Interviewer: The target is ATP-dependent Clp protease adaptor, and the binder is a small 81-residue protein.

Target sequence: MNSAVLSEMSNKKLKRKSKRGTWQVTLHDDNVNTFDHVIDCLVDICAHNEFQAHQCALIVHNRKRCVIYKDTWAGCETVKQLLRSEGLTVTVEKHETN

Starting binder, the first working design: QNNSMSKKEKEERRKELKELLEELDEEEVDLKQEAKELEAELKSGKVSPEDRKKLEKVLKITKELIERAKKIKKAIREILQ

Predicted starting complex, target first:
């Protein structure tokens, strides 16, 4: 493959990464989901390892919310819809709006 | 005098909306390409029944997000007009 073409694609990806790092998904505490179900969803849908998923589940239980995923707008909206389809309470917000 | 928003704040909000427009343009292009790839994979006949259900769910979401991106961009353009 042409090195010039690969370099241009790499530059476009860097620009997208800079802009795309501004969205997040937040998991909120609720009364209906078991600890194990939350952990399974975070591993399966958000690509957490089990340690990370356990940590997030504990944070949500104790502090009522936890940021669990960061991505582009489309990535976060997709994760939100998948997690909501599993019964979890989640929101998407722009990280830098704060 | 504008007590609700300063001139500087209005300029910053306008800049943020223009950046969001550009971001959503790029994401819409990526979503359309992803949808084409998912459709091709589903038509290949090489997807297990379990994986097929997962891919169809993601494809549905992808198509909904394409339409949502278009609506959000339209709303932003009207604000910037």
């Amino acid at each position: 493959m042409n090195s010039a073409v690969l370099s241009e694609m790499s530059n476009k990806k860097l620009k997208r990464k800079s802009k795309r790092g501004t969205w997040q998904v937040t998991l909120h505490d609720d009364n209906v989901n078991t600890f194990d179900h939350v952990i399974d969803c975070l591993v399966d849908i958000c690509a957490h390892n089990e340690f990370q998923a356990h940590q997030c589940a504990l944070i949500v239980h104790n502090r009522k919310r936890c940021v669990i995923y960061k991505d582009t707008w489309a990535g976060c909206e997709t994760v939100k819809q998948l997690l909501r389809s599993e019964g979890l309470t989640v929101t998407v917000e722009k990280h830098e709006t704060n | 005098q504008n007590n609700s928003m300063s001139k500087k704040e209005k300029e910053e909000r306008r800049k943020e909306l223009k950046e969001l427009l550009e971001e959503l343009d790029e994401e819409e292009v990526d979503l359309k390409q992803e949808a084409k790839e998912l459709e091709a994979e589903l038509k290949s006949g090489k997807v297990s029944p379990e994986d097929r259900k997962k891919l169809e769910k993601v494809l549905k979401i992808t198509k909904e997000l394409i339409e949502r991106a278009k609506k959000i961009k339209k709303a932003i353009r009207e604000i910037l007009q």

Everything discussed here, structures and outcomes alike, is a model's prediction that no experiment has tested. The first step makes three changes to the binder: Glu23Asp and Glu26Leu on helix 1, and Lys57Glu on helix 2. How does it fare?

Designer: It is computed to be unfavorable, so the starting binder remains the working design. Before the step, Glu23 hydrogen-bonds to the target's Trp23 and forms a salt bridge with its Lys94, while Lys57 packs against the target's Leu82 and hydrogen-bonds to Ser85. Afterwards the binder sits differently, and neither Asp23 nor Glu57 keeps a steady contact. Position 26 has none before or after. Asp carries the same charge as Glu but is shorter, which may cost it reach. The three changes can't be separated.

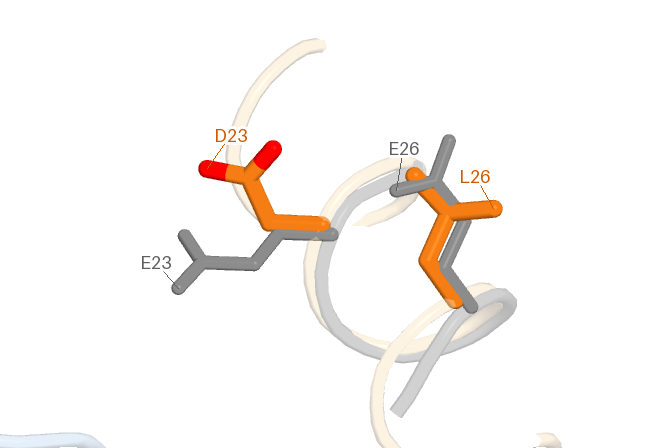
Close-up of Glu23Asp and Glu26Leu, with old side chains gray, new ones orange and any target residues blue; none is close enough to be drawn here. The close-ups each come from a single predicted structure, whose polar contacts are dashed; a bond that most other predictions lack is treated as absent in the text.

Interviewer: Next come Glu27Lys and Leu31Met on helix 1, with Lys57Arg on helix 2. What happens?

Designer: This step is predicted to be strongly deleterious, and nothing is kept. In the working design, Glu27 hydrogen-bonds to the target's Thr72 and to the backbone of Trp73 and Ala74, and also packs on Trp73. Leu31 rests on Ala74. With the changes in place, the model can't settle on a reliable placement, so there are no new contacts to read. Lys27 reverses the charge of Glu27, which probably disrupts that hydrogen bonding, but the blame may be shared.

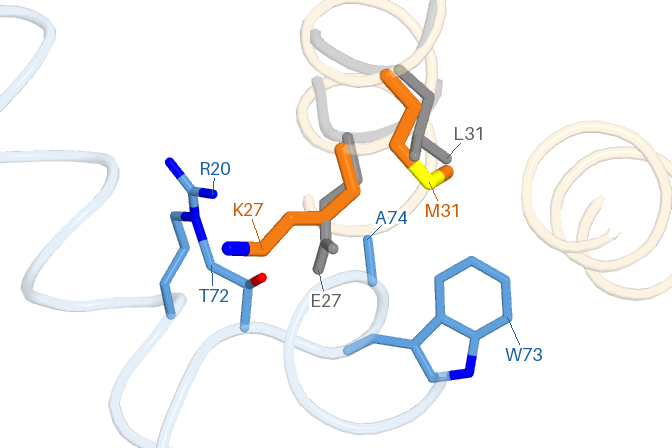
Close-up of Glu27Lys and Leu31Met, with the target's Arg20, Thr72, Trp73 and Ala74.

Interviewer: What about Glu22Ala, Leu31Ala and Ala69Ser together?

Designer: Far inferior by the score; all three are dropped. Glu22 has no steady contact to lose. Leu31 packs on the target's Ala74, and Ala69, on helix 2, packs on Trp73. Once more the predicted complex is too uncertain to interpret. Ala31 offers a smaller greasy surface than Leu, a likely weakness, though Ser69 could matter as well.

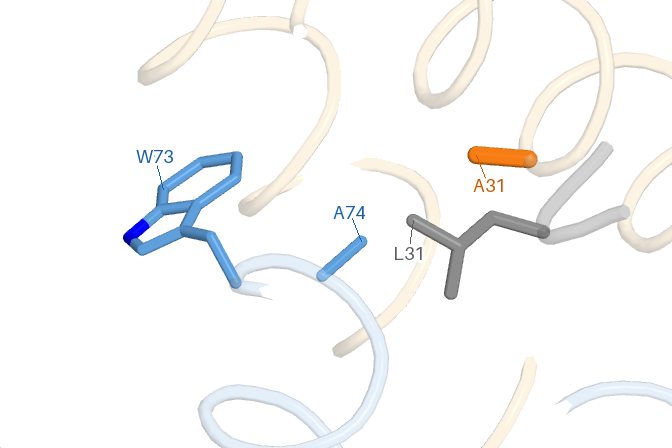
Close-up of Leu31Ala, with the target's Trp73 and Ala74.

Interviewer: Two changes on helix 1 now: Glu23His and Glu27Leu.

Designer: Predicted binding is greatly reduced, and the working design stays as it is. The step replaces both acids at once: Glu23, with its links to the target's Trp23 and Lys94, and Glu27, with its hydrogen bonds around Thr72 to Ala74. No dependable pose emerges. Leu27 is greasy but can't make a side-chain hydrogen bond, so the loss of polar contacts is a plausible cause. Which change does more harm is unknown.

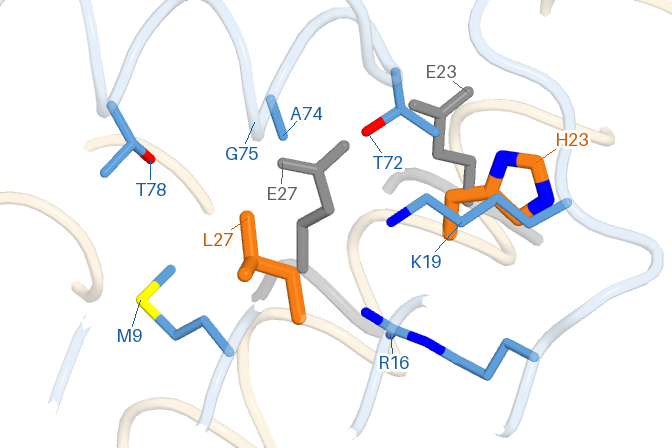
Close-up of Glu27Leu and Glu23His, with target residues including Arg16, Lys19, Thr72, Ala74 and Thr78.

Interviewer: And Glu27Ile, Asp30Ala and Ile61Asn?

Designer: Computed to be highly unfavorable, so none is carried forward. Besides Glu27, the step alters Asp30, which forms salt bridges with the target's Arg16 and Arg20, and Ile61 on helix 2, which packs on Thr78, Gln81 and Leu82. The model gives no trustworthy arrangement for the result. Asn61 puts a polar side chain where a greasy one packs, which is probably a poor exchange, but the three effects are tangled together.

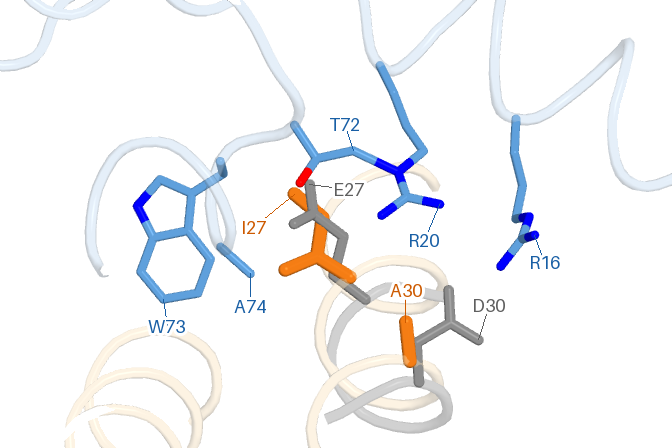
Close-up of Glu27Ile and Asp30Ala, with the target's Arg16, Arg20, Thr72, Trp73 and Ala74.

Interviewer: The following step stays on helix 1: Glu22Tyr, Leu24Val and Asp30Ser.

Designer: It is predicted to be severely deleterious, and the working design is unchanged. Leu24 packs on the target's Trp73, and Asp30 pairs with Arg16 and Arg20; Glu22 touches nothing steadily. After the changes, the placement of the binder is unresolved. Ser30 has no charge to offer the two arginines, which may hurt, yet Val24 and Tyr22 can't be cleared.

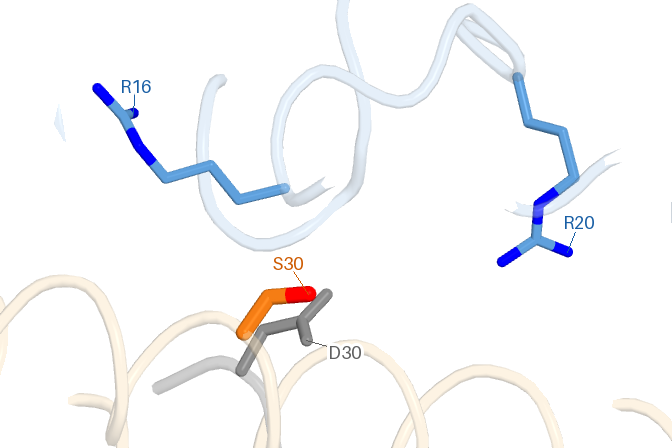
Close-up of Asp30Ser, with the target's Arg16 and Arg20.

Interviewer: On helix 2, what do Lys57Arg and Ile72Ala do?

Designer: They leave the design inferior by the score, so both are set aside. This time the contacts can be read. Arg57 keeps the hydrogen bond to the target's Ser85 but no longer packs on Leu82. Ile72 packs on Trp73 beforehand, whereas Ala72 has no steady contact. Ala is simply smaller, so lost greasy contact is a reasonable explanation, shared with the change at 57.

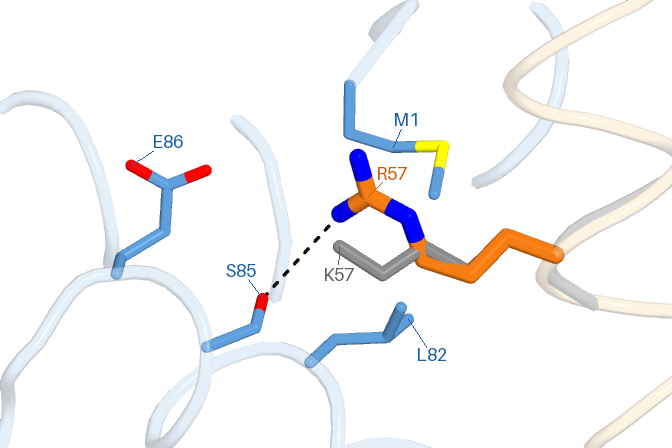
Close-up of Lys57Arg, with the target's Met1, Leu82, Ser85 and Glu86.

Interviewer: Then Leu20Phe and Glu27Ala on helix 1, plus Lys73Ile on helix 2?

Designer: Predicted binding is reduced, and the working design holds its place. The contacts are mixed. Leu20 only grazes the target's Trp23, while Phe20 packs on both Trp23 and Trp73. Ala27 still lies against Trp73 but gives up Glu27's hydrogen bonds. Position 73 has no steady contact either way. Elsewhere, Glu23 exchanges its salt bridge with Lys94 for a hydrogen bond to Trp73's backbone, Lys57 gains a salt bridge with Glu86, and Leu65 stops packing on Trp73. Losing Glu27's polar contacts may outweigh the gains.

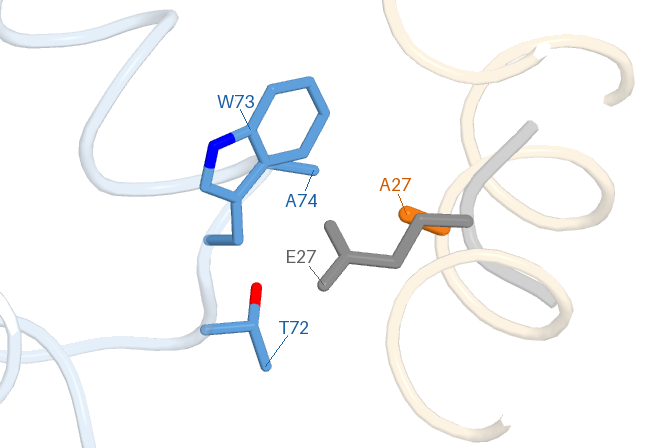
Close-up of Glu27Ala, with the target's Thr72, Trp73 and Ala74.

Interviewer: What if Glu22 becomes Asp and Glu27 becomes Ser?

Designer: Glu22Asp and Glu27Ser together are computed to be unfavorable, and neither is adopted. Position 22 is without steady contact before and after. Ser27 loses everything Glu27 has: the hydrogen bonds and the packing on the target's Trp73. The binder also shifts, and on helix 2 Lys57 leaves Leu82 while Ile61 leaves Thr78. Ser is polar but much shorter than Glu, so it probably can't span the same distance.

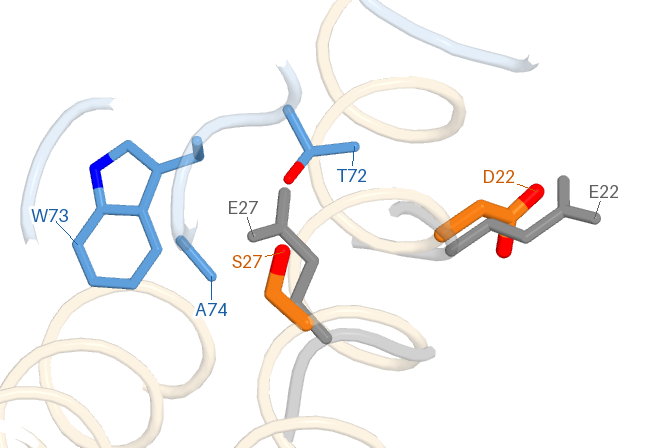
Close-up of Glu27Ser and Glu22Asp, with the target's Thr72, Trp73 and Ala74.

Interviewer: Next, Glu22Ile, Asp30Glu and Leu31Trp.

Designer: A large loss by the score, so the changes go no further. Glu30 keeps the negative charge that Asp30 directs at the target's Arg16 and Arg20, and position 22 starts without a steady contact. Trp31 is far bulkier than the Leu that packs on Ala74, and crowding is one possible reason. With no confident model of the result, that stays a guess.

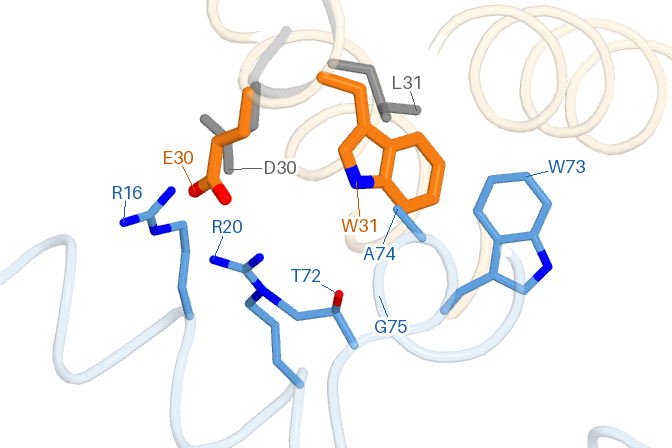
Close-up of Asp30Glu and Leu31Trp, with target residues including Arg16, Arg20, Trp73 and Ala74.

Interviewer: Now Arg13Tyr and Leu20Phe, both on helix 1.

Designer: Predicted to be beneficial, and both changes join the working design. Leu20 barely reaches the target's Trp23; Phe20 packs on Trp23 and Trp73. An aromatic ring beside two tryptophans is a sensible match, and it probably helps. Tyr13, like Arg13, has no steady contact, though the binder's Glu37 gains a salt bridge with the target's Lys12. The step doesn't isolate Phe20, so it can't take all the credit.

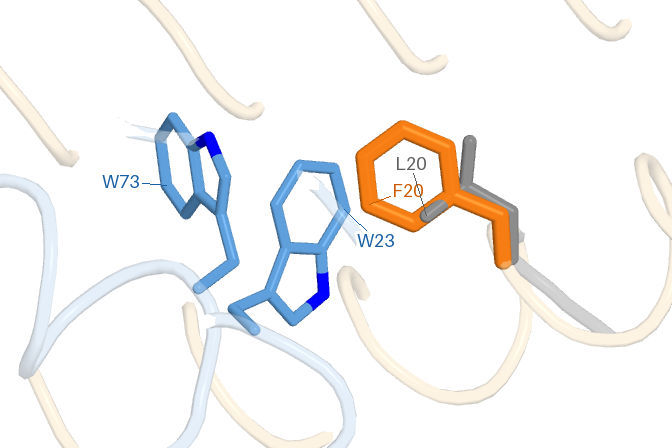
Close-up of Leu20Phe, with the target's Trp23 and Trp73.

Interviewer: With those two in place, how do Lys57Tyr and Ile61Thr do on helix 2?

Designer: Very poorly: predicted binding is sharply reduced, and the working design keeps Lys57 and Ile61. Lys57 packs on the target's Leu82 and hydrogen-bonds to Ser85, and Ile61 packs on Thr78, Gln81 and Leu82. The altered binder has no pose worth trusting. Thr61 is smaller and more polar than Ile, so it likely suits that greasy contact less well, but Tyr57 may be equally to blame.

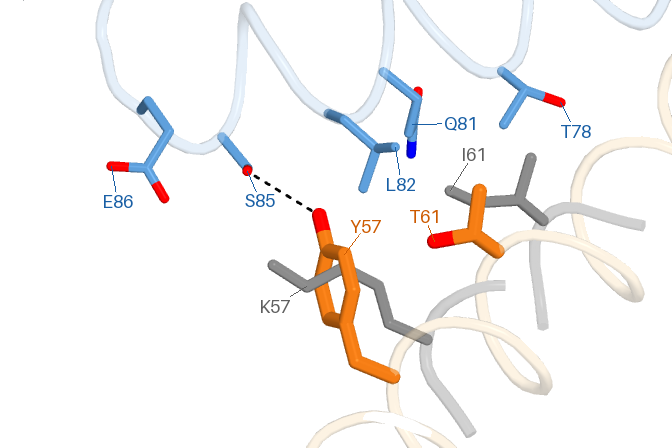
Close-up of Lys57Tyr and Ile61Thr, with the target's Thr78, Gln81, Leu82, Ser85 and Glu86.

Interviewer: Glu27Ala returns, this time with Glu64Asn on helix 2.

Designer: The pair is inferior by the score and is not kept. Ala27 only brushes the target's Trp73 and Ala74, where Glu27 packs on Thr72 and Trp73 and makes its hydrogen bonds. Glu64's faint touch on Gln81 disappears. Further off, Glu37 loses its salt bridge with Lys12, Lys57 its packing on Leu82, and Leu65 its packing on Trp73. Ala can't replace Glu27's polar contacts, a likely part of the loss.

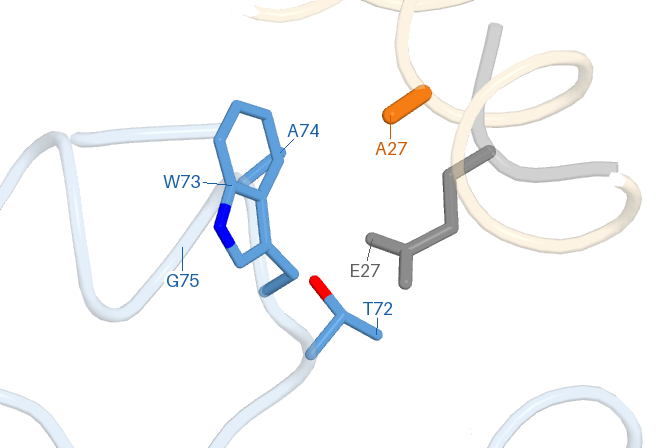
Close-up of Glu27Ala, with the target's Thr72, Trp73, Ala74 and Gly75.

Interviewer: What about Asn3Glu in the loop before helix 1, Glu34Lys on helix 1 and Lys71Glu on helix 2?

Designer: The step is computed to be favorable, and all three changes enter the working design. The contacts don't explain why. Positions 3 and 71 have no steady contact before or after, Glu34's slight touch on the target's Met9 goes, and Glu37 loses its salt bridge with Lys12. The gain belongs to the set, with no single change identified as its source.

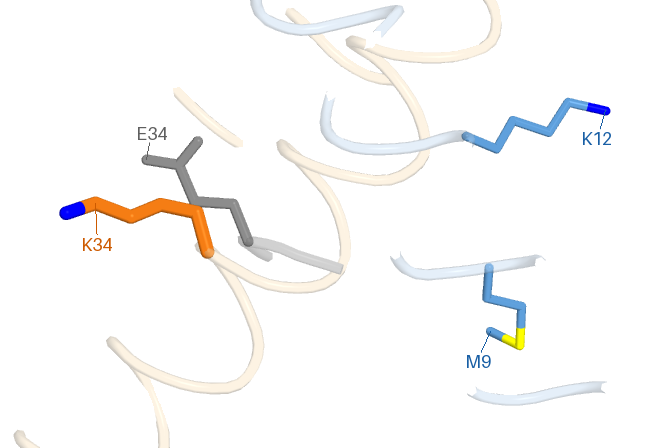
Close-up of Glu34Lys, with the target's Met9 and Lys12.

Interviewer: Against that design, what do Glu27Ala and Val58Leu do?

Designer: Predicted binding is essentially unchanged, so the working design stands. Ala27 loses the hydrogen bonds but still packs on the target's Trp73. Leu58 only skims Thr78 and Leu82, where Val58 packs on Leu82. The pose shifts: Leu17 packs on Met9, Phe20 on Glu8, and Glu23 hydrogen-bonds to Trp73's backbone, while Leu65 leaves Trp73 and Ala74. Gains elsewhere may offset the losses.

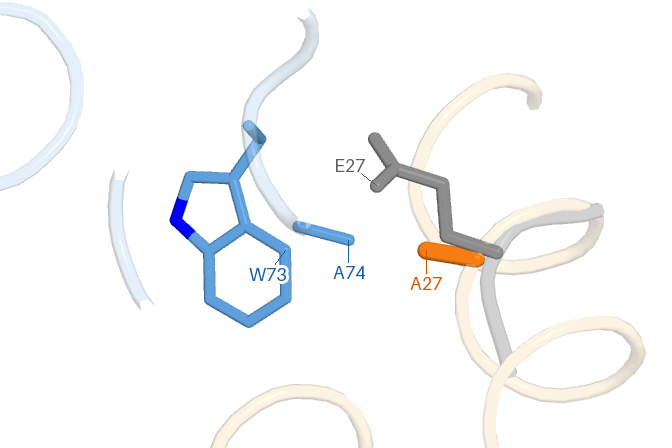
Close-up of Glu27Ala, with the target's Trp73 and Ala74.

Interviewer: And Glu27Ala with Glu50Tyr and Lys57Leu?

Designer: Predicted to be neutral overall, and again not carried forward. Ala27 keeps its packing on the target's Trp73, and Leu57 keeps Lys57's packing on Leu82 but not the hydrogen bond to Ser85. Position 50 has no steady contact. As the pose shifts, Glu23 gains a hydrogen bond to Trp73's backbone, Val58 leaves Leu82, and Leu65 leaves Trp73 and Ala74. Retained greasy contact may partly make up for the lost polar ones.

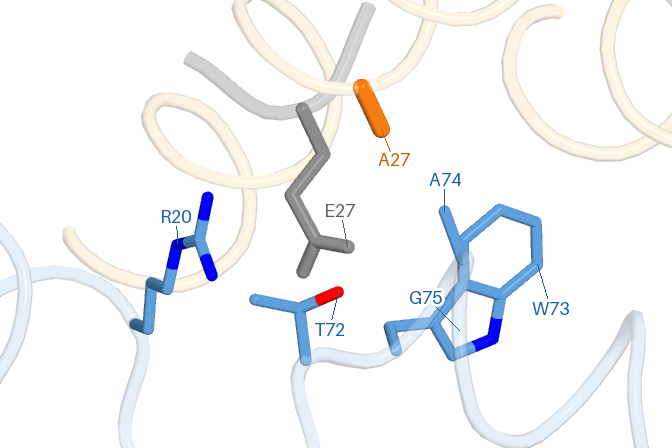
Close-up of Glu27Ala, with the target's Arg20, Thr72, Trp73, Ala74 and Gly75.

Interviewer: What of Glu64Asn and Ile72Gly on helix 2?

Designer: The combination is computed to be unfavorable, and the working design keeps both original residues. Asn64 grazes the target's Gln81 much as Glu64 does. Gly72, however, loses Ile72's packing on Trp73. Gly has no side chain to pack there, which probably matters, even as Glu23 picks up a contact with Lys19.

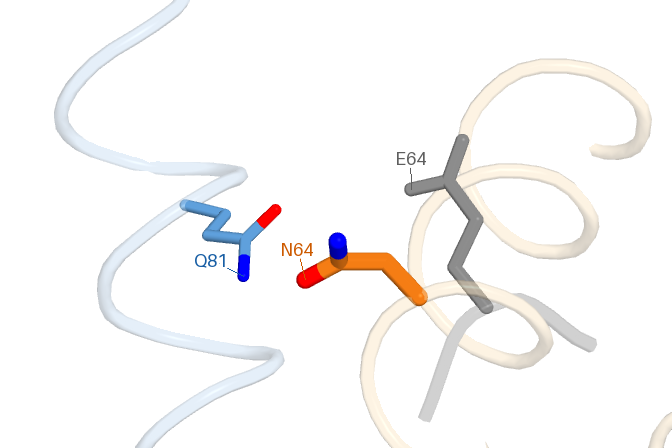
Close-up of Glu64Asn, with the target's Gln81.

Interviewer: Which design finishes on top?

Designer: The one carrying Arg13Tyr, Leu20Phe, Asn3Glu, Glu34Lys and Lys71Glu. It is predicted to be far superior to the starting binder, with a confidently modelled interface.

Final binder: QNESMSKKEKEEYRKELKEFLEELDEEEVDLKQKAKELEAELKSGKVSPEDRKKLEKVLKITKELIERAKEIKKAIREILQ

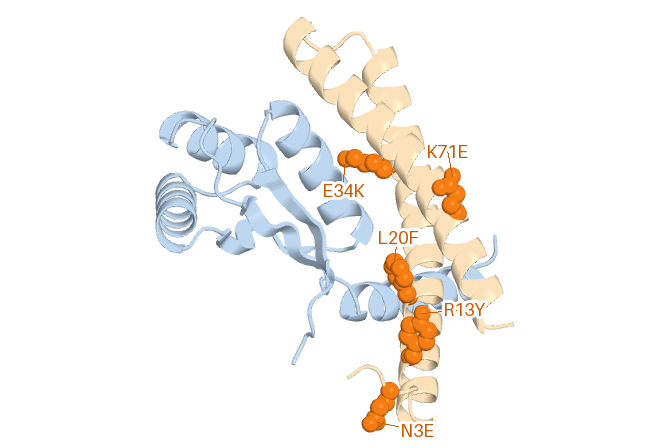
The whole final complex, with the target pale blue, the binder pale orange, and the side chains that differ from the start shown as orange spheres.

Interviewer: So what does this target want from a binder?

Designer: The predictions favor two helices gripping the target's Trp73, with greasy side chains around it. On helix 1, that means Phe at 20, which also meets Trp23, and Leu at 24 and 31. On helix 2, it means Ile at 61 and 72, Leu at 65 and Ala at 69. Smaller or more polar replacements at 31, 61, 69 and 72 appear only in losing steps, though always with other changes.

Polar contacts frame that core. Glu23 and Glu27 suit the edge of helix 1. Lys, Leu, Ile and Ser at 27 all appear in losing steps; Ala appears in both losing and neutral ones, so Glu looks preferred rather than essential. An acid at 30 can face Arg16 and Arg20, but keeping the charge as Glu doesn't rescue its step. At 57, Lys both packs on Leu82 and bonds to Ser85; Leu is tolerated in one neutral combination, while Glu, Arg and Tyr occur only in losing ones.

The predictions advise against trimming the greasy contacts or reversing charge at 27 or 57. They also leave a caution: one favorable step adds no contacts at all, so contacts alone don't account for everything.